Designing a minibinder against a peptidase M15C domain

A tryptophan sits in a long loop of the target, a peptidase M15C domain-containing protein, with a leucine and aspartates just before it and tyrosines and arginines just after. A minibinder of 63 residues is edited against this protein. All structures and binding effects here are computed, and none is measured.

Target sequence: MATSQNGWPALAADSTLLHTWVIQGKSGTTRIRMRGGSAGFLLAHCALWFDGKVEDLVEHVLDDWGYAYRPVRGYETTLSNHSSGTAIDLNATDHPLGAAGTFTPAECAAIRQRLNLYKGTIRWGGDYQGRKDSMHFEIDAPLAVAEKVARGLLDTPRGKRLLKANPGQRAVILS

Starting binder sequence: SKEAKAKLWAIAQKIMRENPGMDPQDVFLEAVKQFEAQYPGAMSRDELLDEQQAFMNEQFPPR

In silico complex, binder last:
């Protein structure tokens, strides 16, 4: 079974482990296909924060997306974390691969500070040492760790909002 | 609609032919931009998401 960079199993496009997360932002709803349960919840929780505090996710069509079975751009033998449904790109139109400085220093600081809430389970591509991927967020922990962190966030305001919009996902996270 | 899907895919295929080596994800995003400019509102966001998934599956078949 193939795995993506973060060790999560890659998924076929019709896998029942994928869920289209409904993310109700300030200016409208975006939908991002990701792994269901704890991994997708963490990424969606972060994305809902990003929408409210950094950039409106619905400003451009289809530049907020998740699951895609594909290699990493430029590394054709390495499966992207999008292949396991454990990565998202947010506002990719405004943050092209390899571009630096597309977020203000204040936005970068806010993102880094926010990632502390997720206790190391989410890695941001803007902090990559090599080629920057500033729109990219991905799970950087195994399921057991992601699950523990996700369970601690279910009853936060954004957690409640997400779970109301995504019926059944609370049960998946707690199972 | 079938006609809207065909127009979108035709745009994507044209961009791909004209830009060898362009990443398929970027091809489809540009195709959606051009499609929305020519046929505003002809496909919902959910329909476009489904077509994006289909396009990427064609370019990178799961193994």
């Amino acid at each position: 079974m193939a795995t993506s960079q973060n060790g999560w199993p890659a998924l076929a496009a019709d896998s029942t482990l994928l869920h289209t997360w409904v993310i109700q932002g300030k200016s409208g709803t975006t939908r991002i296909r990701m792994r269901g349960g704890s991994a997708g919840f963490l990424l969606a929780h972060c994305a809902l924060w990003f929408d409210g505090k950094v950039e409106d996710l619905v400003e451009h069509v289809l530049d907020d997306w998740g699951y895609a079975y594909r290699p990493v751009r430029g590394y054709e033998t390495t499966l992207s974390n999008h292949s396991s449904g454990t990565a998202i790109d947010l506002n990719a139109t405004d943050h092209p691969l390899g571009a630096a400085g597309t977020f203000t220093p204040a936005e970068c600081a806010a993102i880094r500070q926010r990632l502390n809430l997720y206790k190391g389970t989410i890695r941001w591509g803007g902090d990559y040492q090599g080629r920057k991927d500033s729109m990219h967020f991905e799970i950087d922990a195994p399921l057991a760790v992601a699950e523990k962190v996700a369970r601690g966030l279910l009853d936060t305001p954004r957690g409640k909002r997400l779970l109301k919009a995504n019926p059944g996902q609370r049960a998946v996270i707690l199972s | 609609s079938k006609e809207a899907k065909a127009k979108l895919w035709a745009i994507a295929q044209k961009i791909m032919r004209e830009n060898p080596g362009m990443d398929p994800q970027d091809v489809f995003l540009e195709a959606v931009k051009q499609f929305e400019a020519q046929y505003p509102g002809a496909m919902s966001r959910d329909e476009l998401l489904d077509e994006q998934q289909a396009f990427m599956n064609e370019q990178f078949p799961p193994r």

Each trial edits the parent, meaning the best design so far, and is compared with it. The starting design has no reliably predicted position on the target.

What does D23→E/Q25→D do? Computed binding goes down. The edits lengthen an acidic side chain in a binder loop and add a negative charge to helix 2. Neither design can be placed with confidence, so contacts cannot explain the drop.

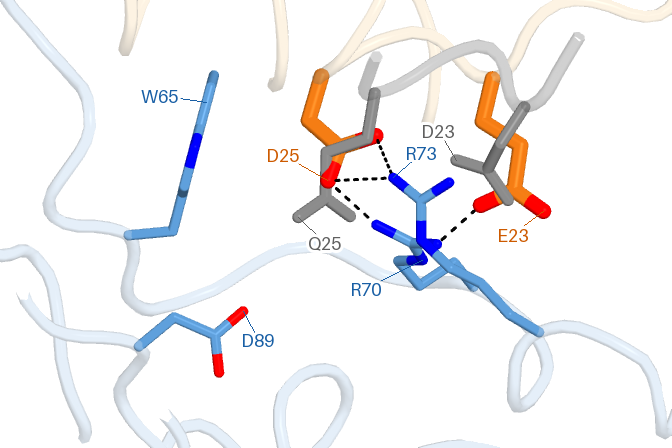
D23→E/Q25→D near target W65, R70, R73 and D89, with old side chains in gray, new ones in orange and target residues in blue. Throughout, dashed lines are the polar contacts of just the one model drawn; some don't hold up in repeat predictions, and the text doesn't count them.

How does L48→I/F60→M fare? It scores below the parent. Both positions stay hydrophobic, but helix 3 gains a side chain branched near the backbone and the loop after it loses an aromatic ring. The binder's placement remains too uncertain to read.

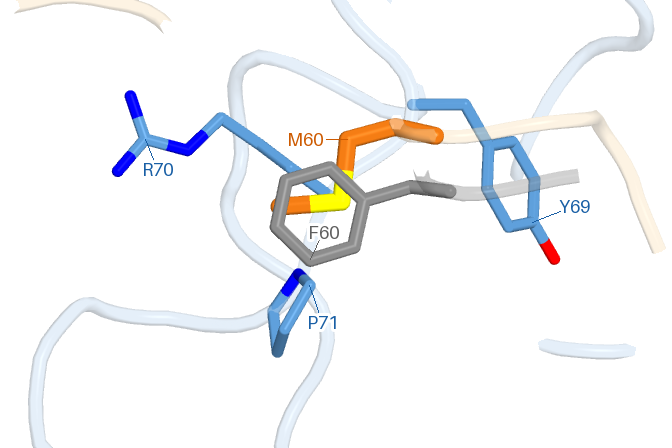
F60→M with target Y69, R70 and P71.

What follows from D23→E/P62→L? The pair is predicted to impair binding. The longer acid now comes with a leucine in place of a rigid proline near the binder's end, and again there are no trustworthy contacts to interpret.

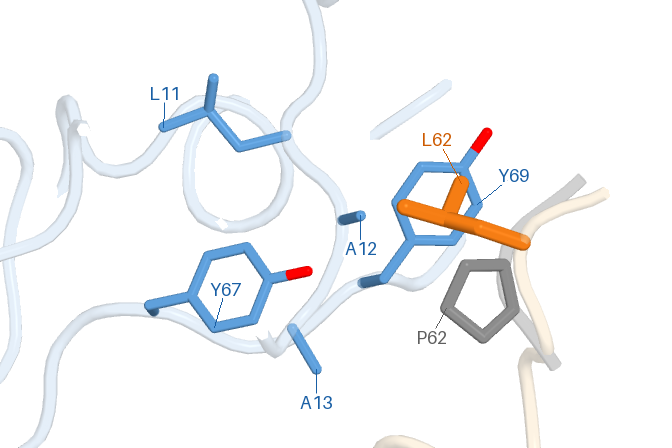
P62→L beside target L11, A12, A13, Y67 and Y69.

What happens with N57→D/P62→A? This design is predicted to bind far better and becomes the parent. The binder now has a well-defined position. Its D57, in helix 3, rests against target A13 and forms a salt bridge with target R33, while its loop residue A62 lies against target A12 and Y69. Aspartate supplies a charge that asparagine lacks, and alanine may let the tail settle where proline does not, but neither edit is tested alone.

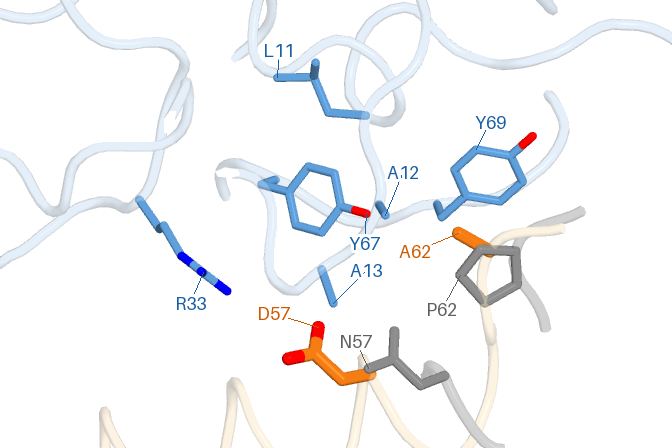
N57→D/P62→A with target A12, A13, R33 and Y69.

How does D23→W/F60→I compare with this new parent? Predicted affinity is much lower. Binder D23 forms salt bridges with target R70 and R73, and tryptophan lies against these arginines without offsetting their charge. Binder F60 contacts target Y69 and R70, whereas isoleucine meets target Y67 and Y69. Lost charge pairing is a plausible cause, even though binder D26 picks up target R73, and the missing phenyl ring may also matter.

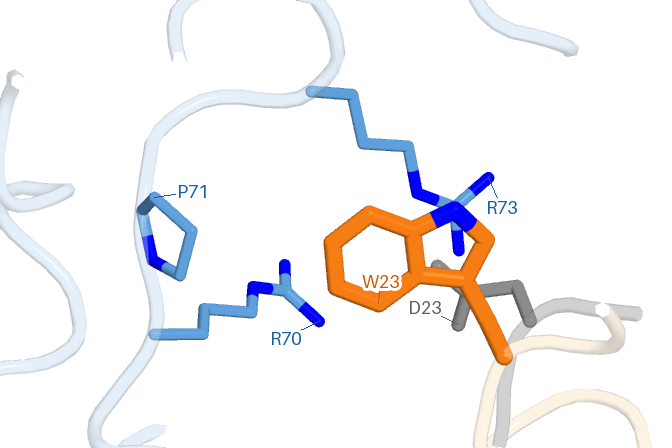
D23→W next to target R70, P71 and R73.

What is the effect of L49→M/F60→R? Computed binding goes down sharply. In the parent, L49 in helix 3 sits against target L62, and F60 against target Y69 and R70. The edited binder can no longer be placed reliably. An arginine near target R70 may be repelled, and flexible methionine may fit less snugly than leucine.

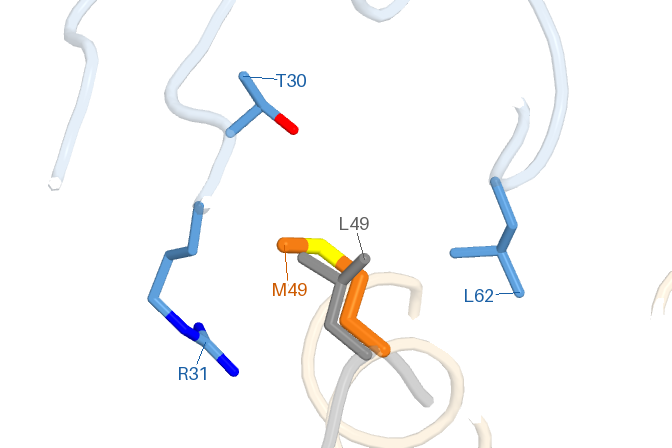
L49→M with target T30, R31 and L62.

Where does D23→R/R45→Q land? It scores far below the parent, and its position on the target becomes uncertain. The first edit reverses the charge facing target R70 and R73. The second removes binder R45, a helix 3 residue that hydrogen-bonds to target T30 and the backbone of target V58 and H60 while lying along target V58 and L62. Either change could unseat the binder.

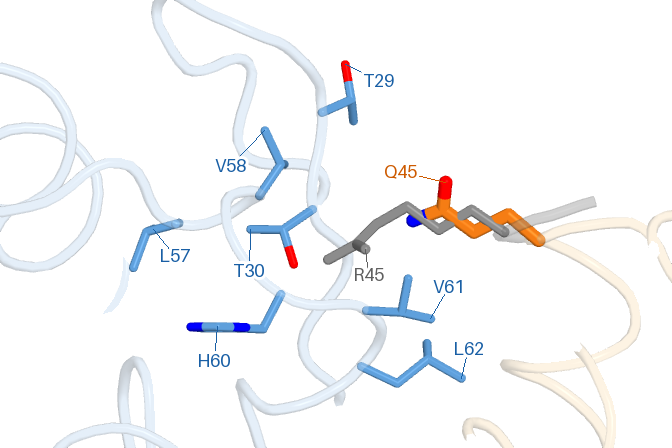
R45→Q among target T30, L57, V58, H60 and L62.

What does Q25→E/Q52→F bring? The design is predicted to bind much worse. Binder Q25 leans on target W65 and hydrogen-bonds to target R70 and R73. Glutamate makes salt bridges with those arginines, but leaves the tryptophan and sits near the like charge of target D89. In helix 3, phenylalanine trades binder Q52's hydrogen bond to the target L62 backbone for nonpolar contact with target L62 and W65. The gains apparently do not cover the losses.

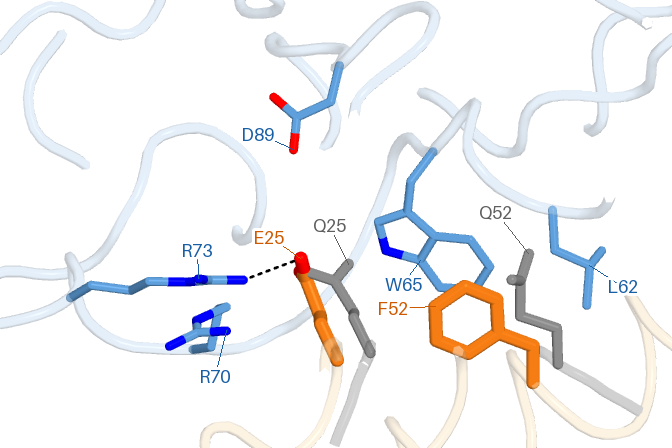
Q25→E/Q52→F with target L62, W65, R70, R73 and D89.

What if the arginine moves along helix 3, as in R45→G/L49→R? Predicted affinity is far lower. Glycine only grazes target L62 and makes none of binder R45's hydrogen bonds. The new binder R49 bonds to target T30 and keeps the leucine's contact with target L62, but does not restore the bonds to the target backbone. This suggests that the arginine's exact location matters, although glycine may also weaken the helix.

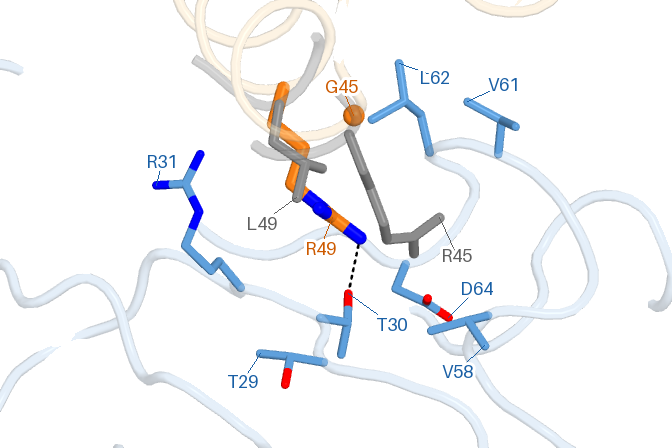
R45→G/L49→R near target T30, R31, V58 and L62.

How does K5→T/E51→Q turn out? It is predicted to improve binding, and both edits are carried forward into the parent. Binder position 5 is in helix 1 and position 51 in helix 3. Each swaps a charge for a neutral polar group, and neither touches the target consistently before or after, so direct contacts do not explain the gain.

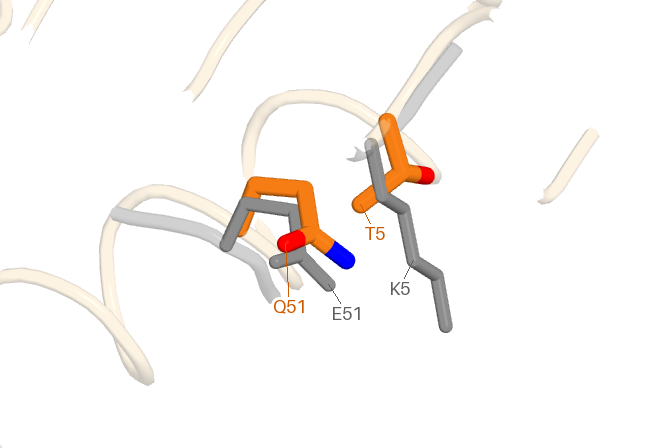
K5→T/E51→Q, with no target residue near enough to be drawn.

What comes of Q25→Y/Q52→I? It scores far below the updated parent. Tyrosine keeps contact with target W65 and bonds to the backbone of target D63 and D64, but gives up the hydrogen bond to target R73. Isoleucine touches target L62, yet its side chain cannot bond to that backbone, and it loses target W65. Binder L29 also comes away from target L62 and W65, so the new side chains may disturb the fit around them.

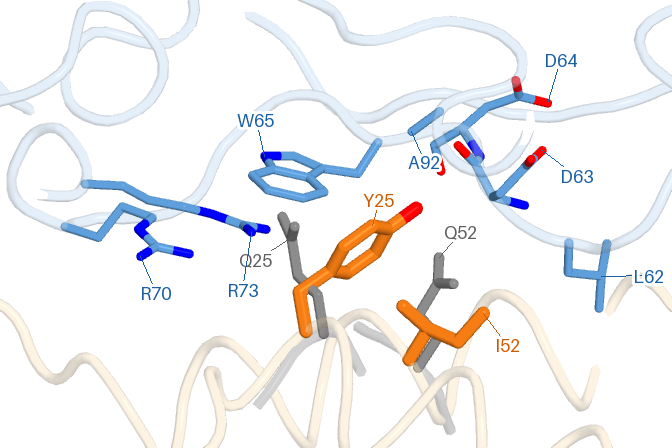
Q25→Y/Q52→I with target L62, D63, D64, W65 and R73.

What does R45→M/D46→S change? Computed binding goes down a long way. In this parent, R45 bonds to target T30 and the backbone of target L57, V58 and H60, whereas methionine merely rests on target V61. Binder D46 holds target R31 through a salt bridge and a backbone hydrogen bond, and serine hardly reaches it. Stripping polar contacts from this end of helix 3 probably accounts for the loss.

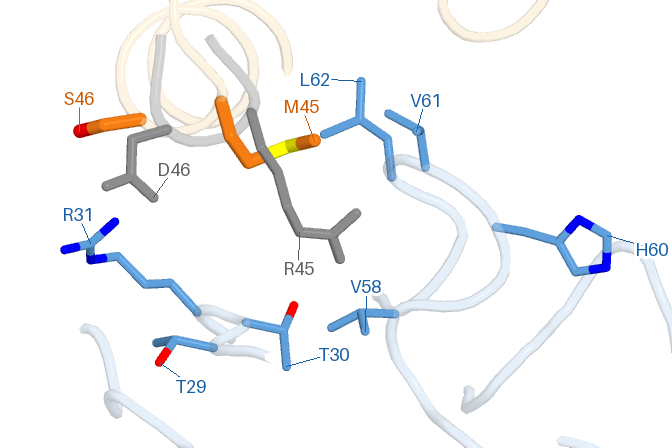
R45→M/D46→S beside target T30, R31, V58, H60 and V61.

How do the smaller side chains of L29→A/L49→S perform? They are predicted to impair binding greatly. Binder L29, in helix 2, fits against target L62, D63 and W65, and binder L49 also meets target L62. Alanine and serine make only glancing contact. The leucines probably help by shielding the target's nonpolar side chains from water.

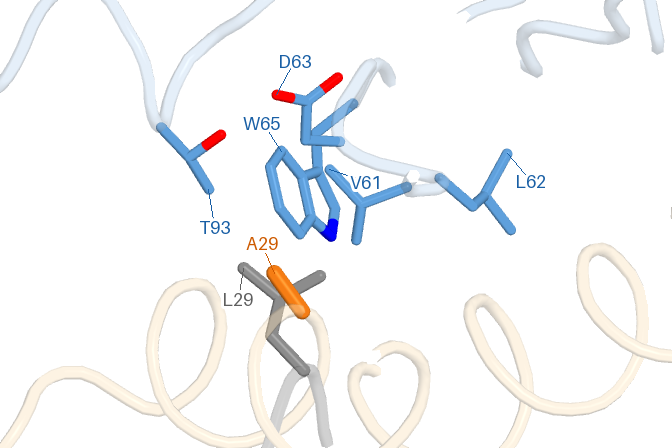
L29→A with target V61, L62, D63, W65 and T93.

What is the result of R45→V/Q53→R? The design is predicted to bind far worse. Valine just brushes target L62 and cannot replace the arginine's hydrogen bonds. Further along helix 3, binder R53 keeps the glutamine's contact with target R33 and adds a hydrogen bond to target T20, but brings its positive charge close to that of R33. Repulsion may compound the loss at binder position 45.

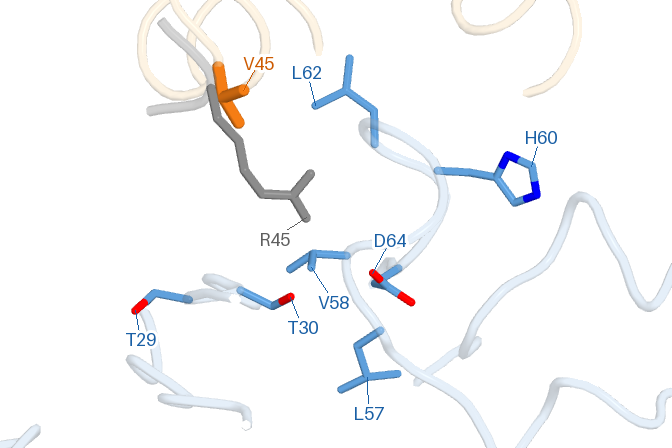
R45→V among target T30, L57, V58, H60 and L62.

How does the binder respond to L49→Y/D57→I? Its predicted affinity is much lower. Tyrosine retains target L62, reaches target R31 and R33, and bonds to the latter's backbone. Isoleucine stays on target A13 but forfeits the salt bridge to target R33, and binder R45 loses target T30 and L62. The missing charge, crowding by the ring, or both could be responsible.

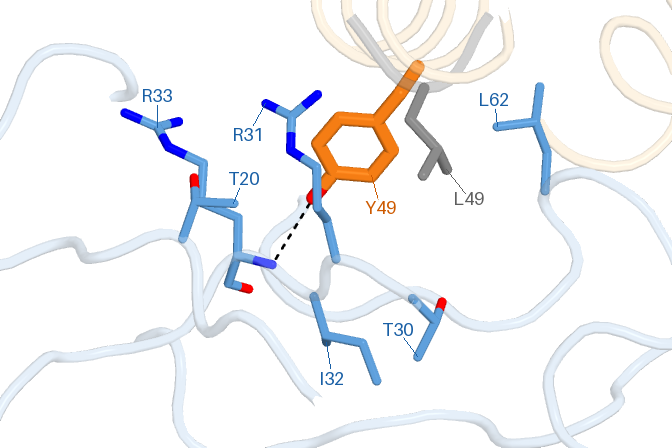
L49→Y near target T30, R31, R33 and L62.

Where does L29→G/F60→L stand? It scores far below the parent. Glycine has no side chain to fill the space by target L62, D63 and W65, and it may loosen helix 2. Leucine at binder position 60 keeps target Y69 but loses target R70, as isoleucine does, which suggests that a flat ring spans this pair better.

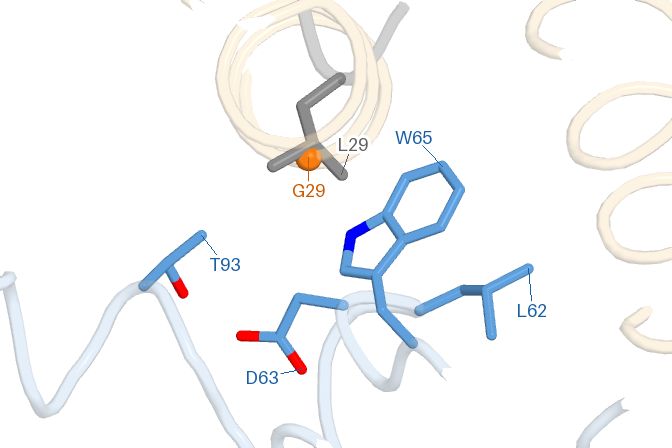
L29→G with target L62, D63, W65 and T93.

What do the modest substitutions D46→E/D57→Q do? Computed binding goes down steeply. Glutamate keeps the negative charge, yet scarcely meets target R31. Glutamine loses the salt bridge to target R33 and only skims target A13. Each is a carbon longer than aspartate, so reach may matter here as well as charge.

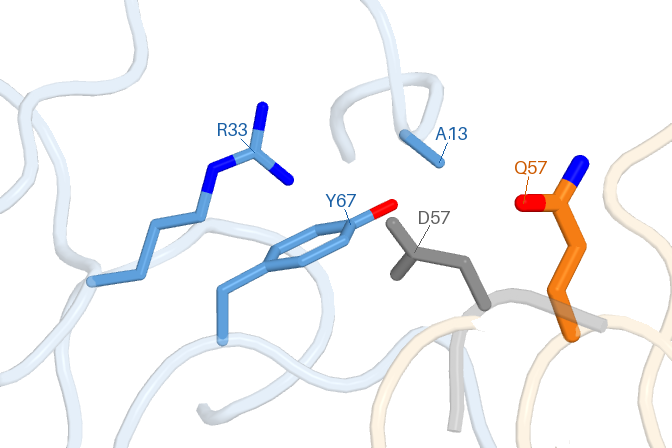
D57→Q beside target A13, R33 and Y67.

What about D23→N/L29→F? This pair is predicted to impair binding severely. Asparagine is close to aspartate in shape and still touches target R73, but cannot form salt bridges with target R70 and R73. Phenylalanine lies against target D63, A92 and T93, away from target L62 and W65. Together with the alanine and glycine variants, this hints that binder position 29 suits a medium-sized side chain, though each comes with another edit.

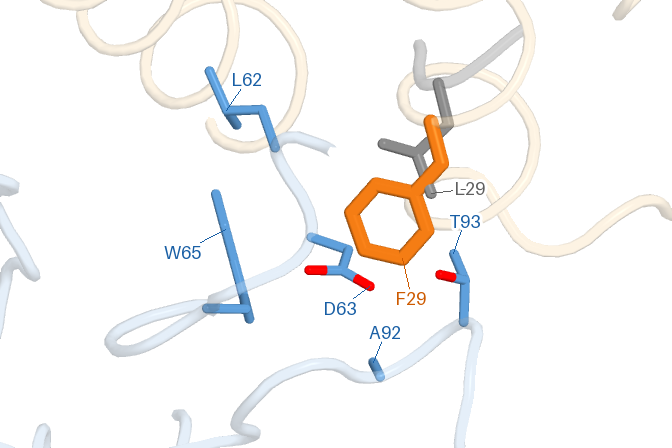
L29→F with target L62, D63, W65, A92 and T93.

The best design overall carries K5→T/E51→Q/N57→D/P62→A. It is predicted to bind far better than the start, with a confidently modelled interface.

Final binder sequence: SKEATAKLWAIAQKIMRENPGMDPQDVFLEAVKQFEAQYPGAMSRDELLDQQQAFMDEQFPAR

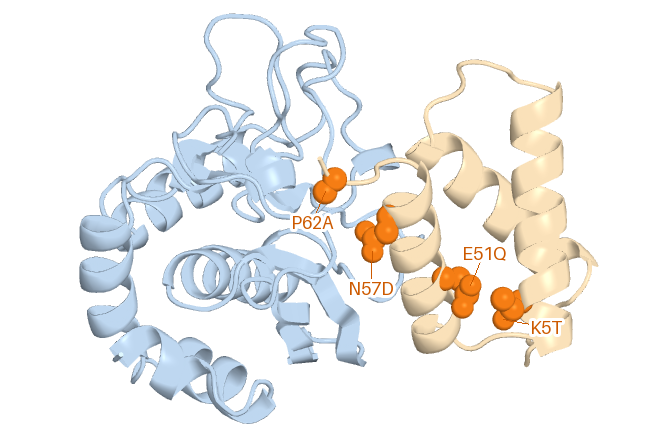
The whole final complex, with the target in pale blue, the binder in pale orange and side chains that differ from the start as orange spheres.

Against this target, the predictions favor aspartates facing the arginines: binder D23 at target R70 and R73, binder D46 and D50 at target R31, and binder D57 at target R33. They also favor leucines at binder positions 29, 48 and 49 around target L62, with binder L29 and M56 against target W65.

The preferred hydrogen bonds come from an arginine at binder position 45, long enough to reach the target's loop backbone, and from glutamines at binder positions 25 and 52, which also lie against target W65. In the binder's tail, an aromatic F60 and a small A62 meet target Y69.

The predictions argue against removing or lengthening the acids at binder positions 23, 46 and 57, replacing binder R45, resizing binder L29 or L49, putting hydrophobic side chains at binder position 52, or adding positive charge beside the target's arginines. Because the edits come in pairs, these single-position preferences are inferences. Across them, a new contact is seldom predicted to pay when established ones are lost alongside it.